# Swapping side chains on a nanobody against acyl carrier protein

The target is the acyl carrier protein of an Alphaproteobacteria bacterium.

Target sequence: MAGRTSAEHVSNDEESCLPPARVTEADIRDWCIAYLQKTVDNPSIAIGPEANFAELGLDSATSAYFIVELEEWLDAELRPELVFEYPTISALAHFIAHAEGGIPDAGSG

Starting nanobody, numbered sequentially along its chain: DVQLVESGGGLVQPGGSLRLSCAASESIANIRRMAWYRQGPGEQRELVAVIMEDGLQAYADSVKGRFTISRDNAKNMVYLLMSNLRPEDTAVYYCNRRRSGPWGQGTQVTVSS

Here is the predicted structure of the unmutated complex.
Amino acid sequence: MAGRTSAEHVSNDEESCLPPARVTEADIRDWCIAYLQKTVDNPSIAIGPEANFAELGLDSATSAYFIVELEEWLDAELRPELVFEYPTISALAHFIAHAEGGIPDAGSG
Amino acid sequence: DVQLVESGGGLVQPGGSLRLSCAASESIANIRRMAWYRQGPGEQRELVAVIMEDGLQAYADSVKGRFTISRDNAKNMVYLLMSNLRPEDTAVYYCNRRRSGPWGQGTQVTVSS
């Protein structure tokens, strides 16, 4: 069901002063989309939350590189296999957001 | 914590080769990921290559086809073989498990004619 993949930036409303207290599932999703758009040389492939990593051209090697960059942004530890266990951006973001100790609070320091 | 000591850097001409070494103070056999990072003058530290415990390797686009990461678990060593070096590869190279861990002193690679 891909019915709400576009234009529903409800959280993108004028809440640019969002507290940085905690990285949310939506934050992780948005980061992944932005990162992959910069990484994919030809973004003619639509990159949205249901995008499949393999269809974006990620193989085992580039998935490992992606995961390392993501964990560095989160200041967390992630296994590269997560890209295959959770093969869409939304599935990966959901898993990470619900993983204990995987989402740092703002001001941790 | 595993201490990591980088070596093997130096001054090379464009097109040249170097092999960097990373000596670990403890066994790396159970460490899921080892990586090389680099930091050029005035730049942020960037990931260059990563090798997983199962041998899977991954590289930044800028070094694909020119650099090879490897690990020798029996010797507690990680290597970075750099070929066809370019001036933009000039940087201090660091070995680490992840960016947030403690950093060693690194090893300087300078590519210049």
């Amino acid at each position: 069901m891909a019915g709400r993949t576009s234009a529903e930036h409800v959280s993108n409303d004028e809440e640019s002063c969002l507290p940085p207290a905690r990285v949310t599932e939506a934050d992780i999703r948005d980061w992944c989309i932005a990162y992959l758009q910069k990484t994919v040389d030809n973004p003619s492939i639509a990159i949205g939350p249901e995008a499949n990593f393999a269809e974006l051209g990620l193989d085992s090697a580039t998935s490992a590189y992606f995961i390392v960059e993501l964990e560095e942004w989160l200041d967390a530890e992630l296994r590269p296999e997560l890209v295959f266990e959770y093969p869409t951006i939304s599935a990966l973001a959901h898993f990470i957001a619900h993983a204990e100790g995987g989402i740092p609070d703002a001001g941790s320091g | 914590d595993v201490q990591l000591v980088e070596s093997g850097g130096g001054l090379v001409q464009p097109g040249g080769s170097l092999r960097l070494s990373c000596a670990a103070s403890e066994s790396i056999a159970n460490i899921r990921r080892m990586a090389w990072y680099r930091q050029g003058p005035g730049e942020q530290r960037e990931l260059v290559a990563v090798i997983m415990e199962d041998g899977l390797q991954a590289y930044a686009d800028s070094v694909k086809g020119r650099f090879t990461i490897s690990r020798d678990n029996a010797k507690n060593m990680v290597y970075l073989l750099m070929s066809n070096l370019r001036p933009e590869d000039t940087a201090v190279y660091y070995c680490n498990r992840r960016r947030s861990g403690p950093w060693g002193q690194g090893t300087q690679v300078t590519v210049s004619s």

Every structure and outcome here is a computed prediction, with no binding measurements behind it.

## 1. Q57E

The swap Q57E, in the binder's CDR2, is expected to leave affinity about where it is. Gln57 only grazes target Ala61, and glutamate does the same, so the added charge has no evident partner. Elsewhere, binder Arg99 gains a salt bridge to target Glu69 without apparent benefit. The starting design remains the template, the best design so far and the basis for new candidates.

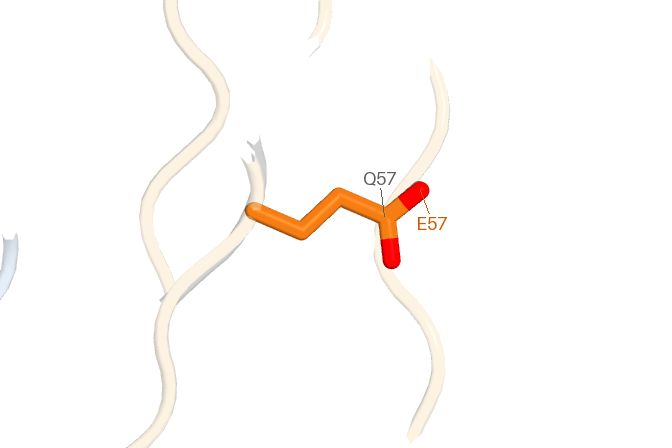
Q57E, with the old binder laid onto the new pose, the old side chain gray and the new one orange; target residues, blue in close-ups, are too distant to be drawn here. Here and below, any dashes link polar atoms that lie close in one sampled model; the description keeps to bonds found in a majority of the models.

## 2. L56I

With L56I in CDR2, predicted affinity is essentially unchanged. Leu56 rests against target Ser60 and Ala61, whereas isoleucine, which branches closer to the backbone, only brushes Ser60 and Ala64. That suggests the leucine's packing contributes little in this pose. The template keeps Leu56.

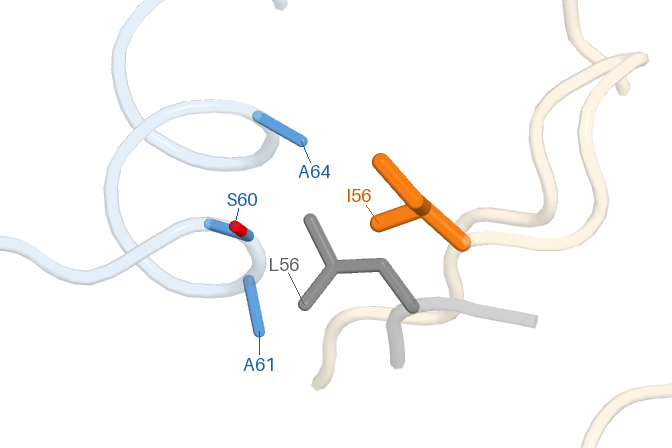
L56I beside target Ser60, Ala61 and Ala64.

## 3. L56F and S100N

Pairing L56F in CDR2 with S100N in CDR3 is expected to reduce affinity. In the template, Leu56 lies against target Ser60 and Ala61, and Ser100 just reaches target Asp75. The candidate cannot be placed reliably on the target, so its contacts are unknown. The rigid phenyl ring may fit poorly at position 56, but neither swap can be blamed individually. The candidate is dropped.

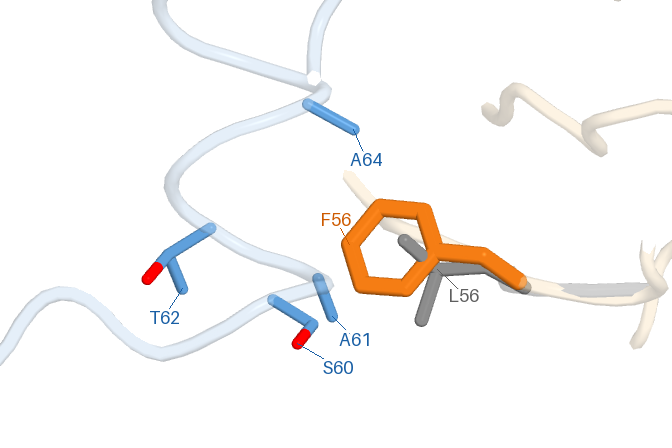
L56F, laid onto the template's pose, with target Ser60, Ala61, Thr62 and Ala64.

## 4. M52F, Y59W and S100R

This candidate combines M52F and Y59W in CDR2 with S100R in CDR3, and it is expected to enhance affinity. Met52 contacts target Pro80, while the broader Phe52 spans both Pro80 and Val68. Tyr59 hardly meets target Tyr65, but Trp59 settles against target Ala61. Arg100 turns serine's faint contact with target Asp75 into packing and a salt bridge.

Other binder residues adjust too. Leu56 leaves target Ser60 and Ala61 for Pro80, Ala58 picks up target Ala64, and Arg33 leans on target Glu72. Better nonpolar coverage and the new charge pair could both contribute, though their shares cannot be separated. All three swaps enter the template.

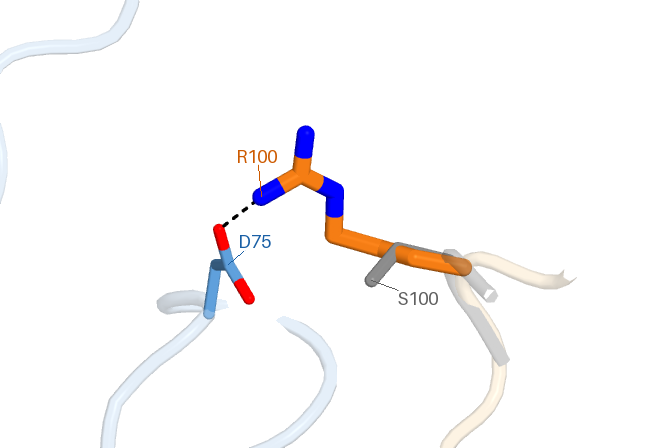
S100R and target Asp75, with the old binder laid onto the new pose.

## 5. R33A, V50L and R100H

Together, R33A in CDR1, V50L in CDR2 and R100H in CDR3 are expected to reduce affinity sharply. The template's Arg33 lies over target Val68 and forms salt bridges with Glu71 and Glu72 on the same helix. Binder Val50 also touches Val68, and Arg100 pairs with target Asp75.

No dependable pose emerges for the candidate. Alanine cannot form salt bridges, histidine is mostly uncharged at neutral pH, and leucine may crowd Val68. Any of these could matter, and the template stays as it is.

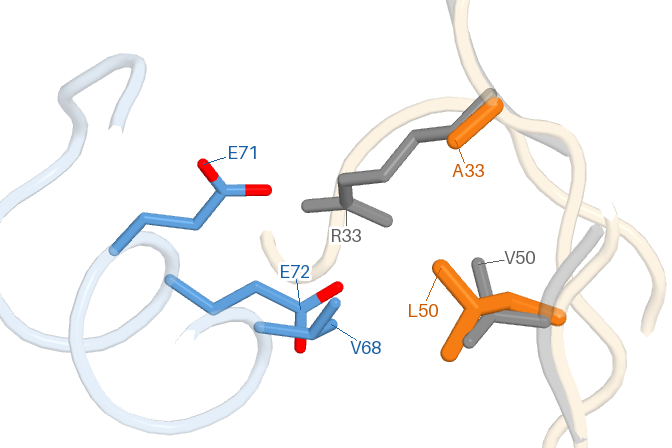
R33A and V50L, laid onto the template's pose, with target Val68, Glu71 and Glu72.

## 6. R33K

On its own, the CDR1 swap R33K is expected to enhance affinity. Lysine preserves the salt bridges to target Glu71 and Glu72 and the contact with Val68, while its other packing moves from Glu72 to Glu71 and the binder shifts position. Its compact charged tip may sit more comfortably by the glutamates than arginine's flat guanidinium group, although such similar contacts do not fully explain the gain. Lys33 is carried forward.

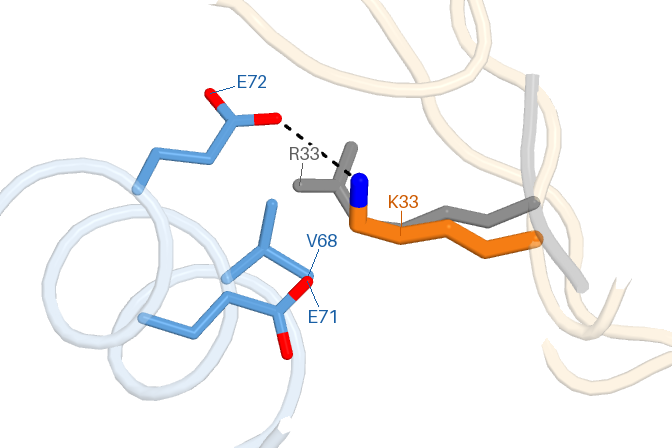
R33K with target Val68, Glu71 and Glu72.

## 7. A58I

Enlarging a CDR2 side chain through A58I is expected to reduce affinity. Both alanine and isoleucine sit against target Ala64 and Tyr65, so the extra bulk finds no new partner. The binder moves, and its Lys33 loses contact with target Val68. A plausible reading is that a small residue here lets the nanobody lie close to the helix. The template retains Ala58.

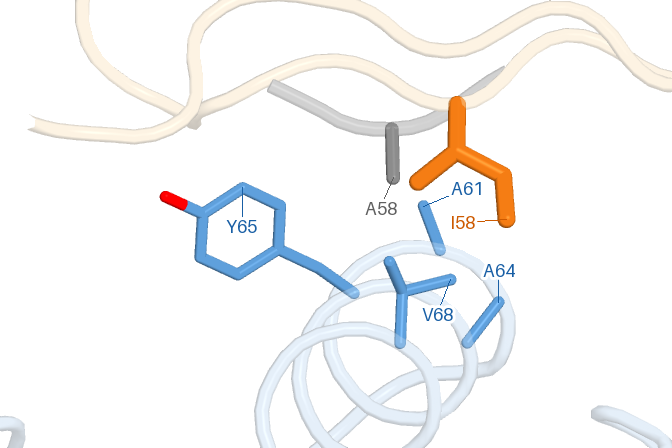
A58I among target Ala61, Ala64, Tyr65 and Val68.

## 8. R32P, R99N and R100Y

The candidate carrying R32P in CDR1 with R99N and R100Y in CDR3 is expected to have greatly reduced affinity. In the template, Arg32 forms a salt bridge with target Glu71, lies along Glu77 and hydrogen-bonds to the backbone of Leu78. Proline makes no lasting contact. Asn99 still touches target Glu72 but lacks arginine's salt bridges to Glu69 and Glu72. Tyr100 only skims target Asp75, where Arg100 rests against both Asp75 and Pro19.

The pose changes as well. Binder Lys33 loses its bridge to Glu72 and Leu56 leaves target Pro80, although Phe52 gains target Ala64. Removing so much positive charge opposite an acidic surface is a likely cause, and proline may also distort CDR1. None of the swaps is kept.

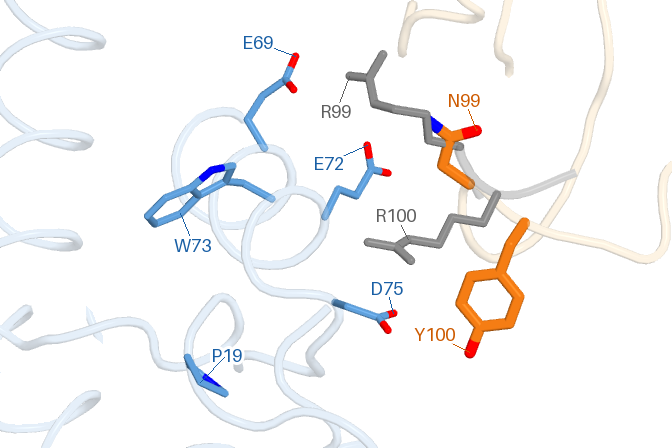
R100Y and R99N with target Pro19, Glu69, Glu72, Trp73 and Asp75.

## 9. F52V

A large reduction in affinity is expected from F52V in CDR2. Phe52 covers target Val68 and Pro80, whereas valine holds no stable contact and the binder is repositioned. Both side chains are hydrophobic, so the reach and breadth of the ring appear to be what counts. Phe52 stays in the template.

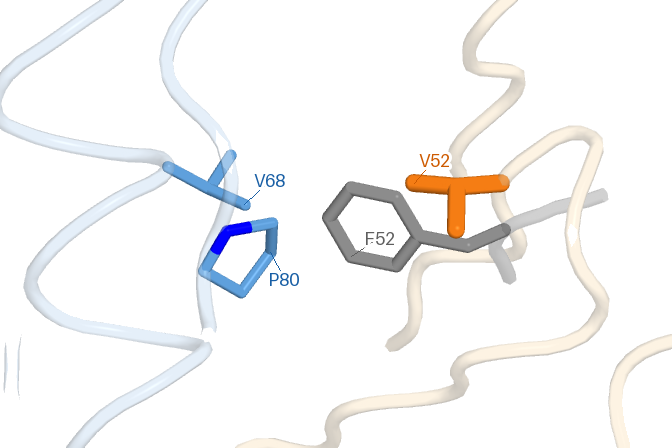
F52V with target Val68 and Pro80.

## 10. R98S

The CDR3 swap R98S is expected to make little difference to affinity. Arginine and serine alike make only glancing contact with target Glu72. Binder Arg32 loses its hydrogen bond to the backbone of target Leu78, at no clear cost. Arg98 has no salt bridge in this template, which may be why its charge is dispensable even against an acidic target. The template is unchanged.

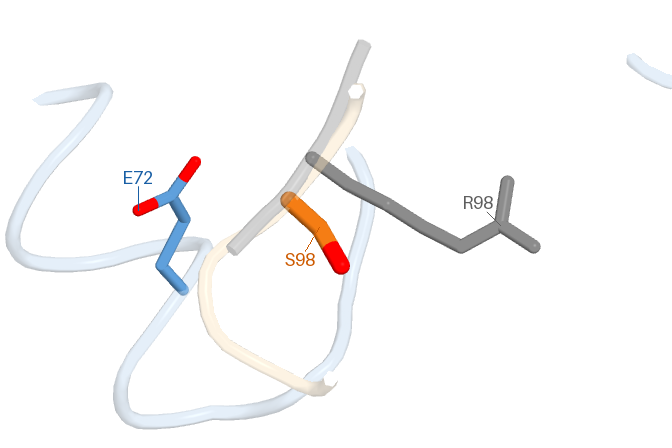
R98S beside target Glu72.

## 11. R98S and R100N

When R98S is joined by R100N, also in CDR3, the pair is expected to enhance affinity. Position 98 remains at the fringe of target Glu72. Arg100 lies against target Pro19 and Asp75 but no longer forms a salt bridge in this template. In a shifted pose, Asn100 packs against Asp75 and hydrogen-bonds both to it and to the backbone of Glu72.

Because R98S alone is neutral, the gain probably comes from R100N, perhaps helped by its smaller neighbour. A short amide seems well suited to close hydrogen bonding where the target helix gives way to a loop. This candidate becomes the template.

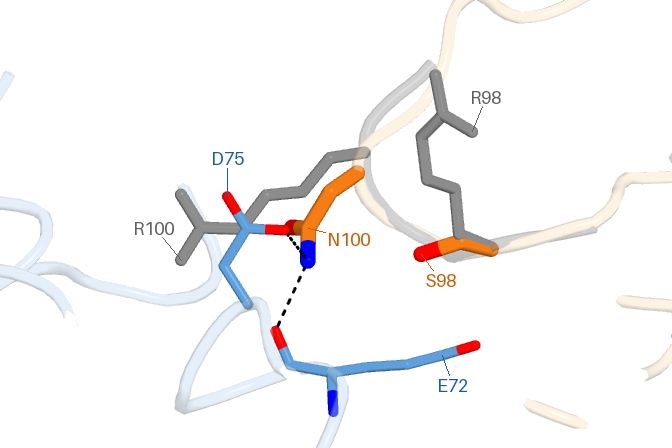
R100N and R98S with target Glu72 and Asp75, the old binder laid onto the new pose.

## 12. F52I, L56E and N100Y

Combining F52I and L56E in CDR2 with N100Y in CDR3 is expected to reduce affinity severely. The template's Phe52 and Leu56 together cover target Ala64, Val68 and Pro80, while Asn100 supplies hydrogen bonds to target Glu72 and Asp75.

The candidate's placement is too uncertain to read contacts from. Isoleucine may fall short of the nonpolar patch, glutamate would bring a charge onto it, and tyrosine is unlikely to reproduce asparagine's bonding geometry. The swaps are discarded without any one being singled out.

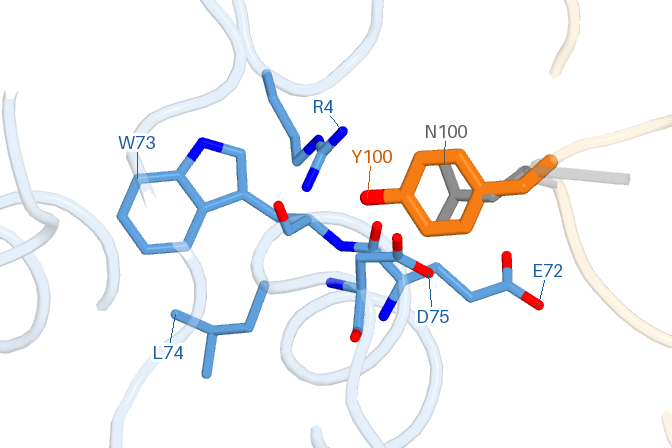
N100Y, laid onto the template's pose, with target Arg4, Glu72, Trp73, Leu74 and Asp75.

## 13. F52V and S98R

Here F52V in CDR2 accompanies the CDR3 reversion S98R, and expected affinity is strongly reduced. Val52 loses target Val68 and retains only a trace of contact with Pro80. Arg98, like serine, scarcely reaches target Glu72, and binder Asn100 loses its hydrogen bond to that residue's backbone. Candidates 9 and 10 point to the missing ring as the main cause. The template stands.

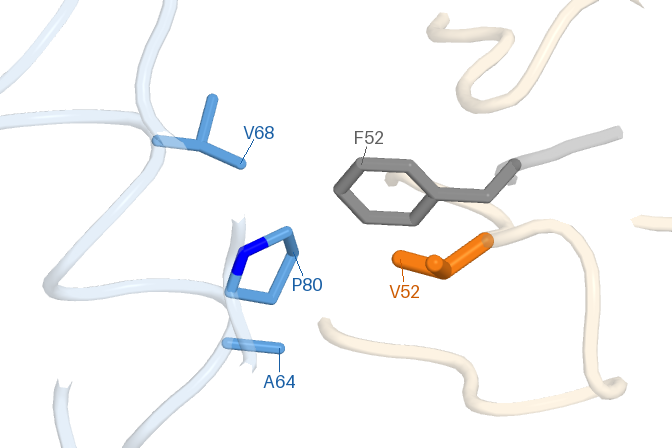
F52V with target Ala64, Val68 and Pro80.

## 14. F52V

Made alone on the current template, F52V is again expected to reduce affinity greatly. Valine keeps no steady hold on target Val68 or Pro80, and binder Asn100 stops packing against target Asp75. This swap is therefore enough for a large predicted loss without S98R, and its effects seem to extend from CDR2 to CDR3. Phe52 is retained.

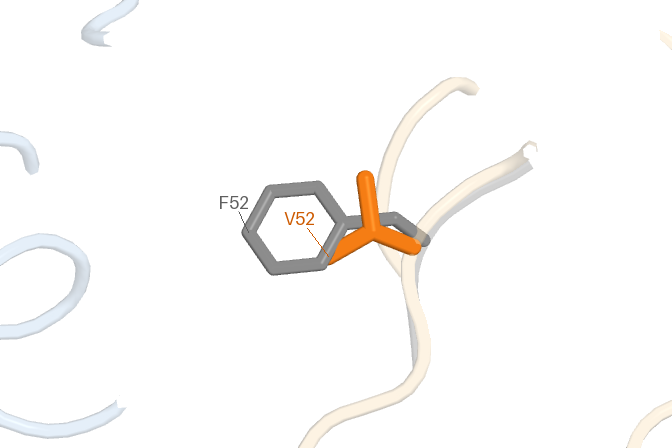
F52V, with the old binder laid onto the new pose and no target residue near enough to be drawn.

## 15. R99H

In CDR3, R99H is expected to reduce affinity. Histidine keeps the backbone hydrogen bond and the packing with target Glu72, but gives up arginine's salt bridges to Glu69 and Glu72. Next door, binder Asn100 loses its bond to the Glu72 backbone and its packing against target Asp75. A long, positively charged side chain at position 99 appears both to engage the glutamates and to steady the loop. The template keeps Arg99.

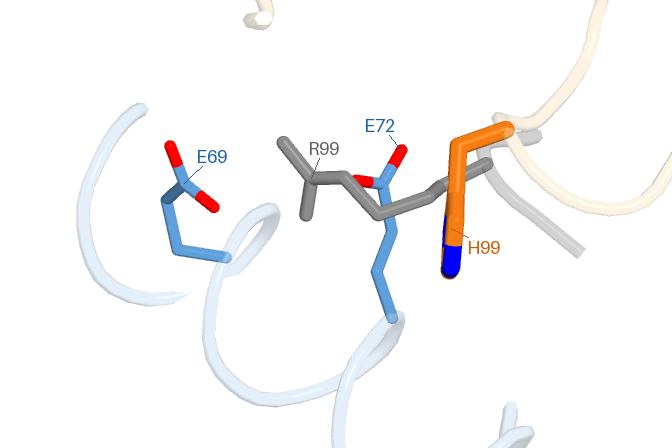
R99H with target Glu69 and Glu72.

## 16. K33H, R97K and S98H

K33H in CDR1, with R97K and S98H in CDR3, is expected to reduce affinity by a wide margin. His33 stays on target Val68 but offers a hydrogen bond to Glu71 in place of lysine's salt bridges to Glu71 and Glu72. Lys97 loses arginine's marginal contact with Glu72. His98 engages more than serine does, packing against Glu72 and hydrogen-bonding to the backbone of target Ala76.

Binder Phe52 gains target Ala64, but Arg32 slips off target Glu77, Leu56 leaves target Pro80, and Asn100 loses its bond to the Glu72 backbone. The lost charge at position 33 is a reasonable suspect, though it is not tested alone. The candidate is set aside.

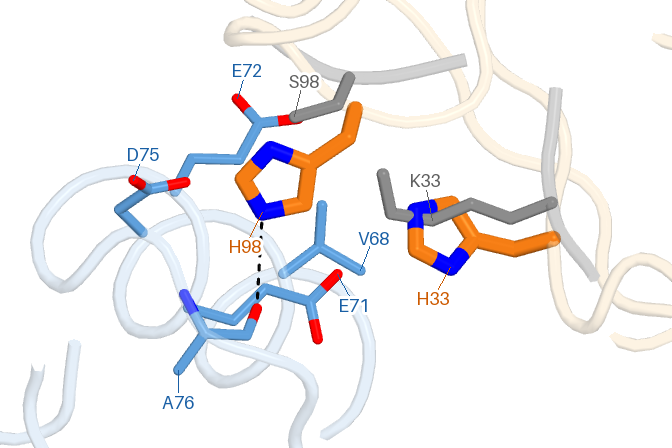
K33H and S98H with target Val68, Glu71, Glu72, Asp75 and Ala76.

## The resulting design

Candidate 11 is the best overall. It differs from the start by R33K, M52F, Y59W, R98S and S100N, which together are expected to enhance affinity greatly, and its interface is modelled with confidence.

Final sequence: DVQLVESGGGLVQPGGSLRLSCAASESIANIRKMAWYRQGPGEQRELVAVIFEDGLQAWADSVKGRFTISRDNAKNMVYLLMSNLRPEDTAVYYCNRSRNGPWGQGTQVTVSS

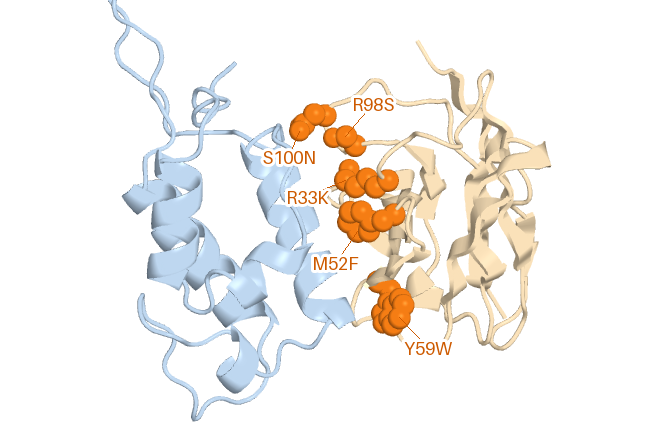
The final complex, with the target pale blue, the binder pale orange and the side chains that differ from the start as orange spheres.

## What this target wants from a binder

The predictions favor a binder that covers the target's nonpolar patch of Ala61, Ala64, Tyr65, Val68 and Pro80. The clearest preference is for a large ring at binder position 52, where phenylalanine spans Val68 and Pro80. Binder Leu47, Val50, Leu56, Trp59 and Ala60 complete the cover, and position 58 fares better with alanine than with isoleucine.

Against target Glu69, Glu71, Glu72 and Glu77, the predictions favor long, positive side chains that reach a partner: lysine at binder position 33, arginine at 99 and, on less direct evidence, arginine at 32. Framework Tyr37, which is never varied, hydrogen-bonds to Glu72. Charge without a salt bridge appears dispensable, so serine suffices at 98, and asparagine at 100 is favored for bonding to target Asp75 and the Glu72 backbone.

The predictions argue against shrinking Phe52 to valine, adding branched bulk at 58 and replacing Arg99 with histidine. Uncharged residues at 32 or 33, phenylalanine or glutamate at 56, and histidine or tyrosine at 100 also warrant caution, although they appear only alongside other swaps.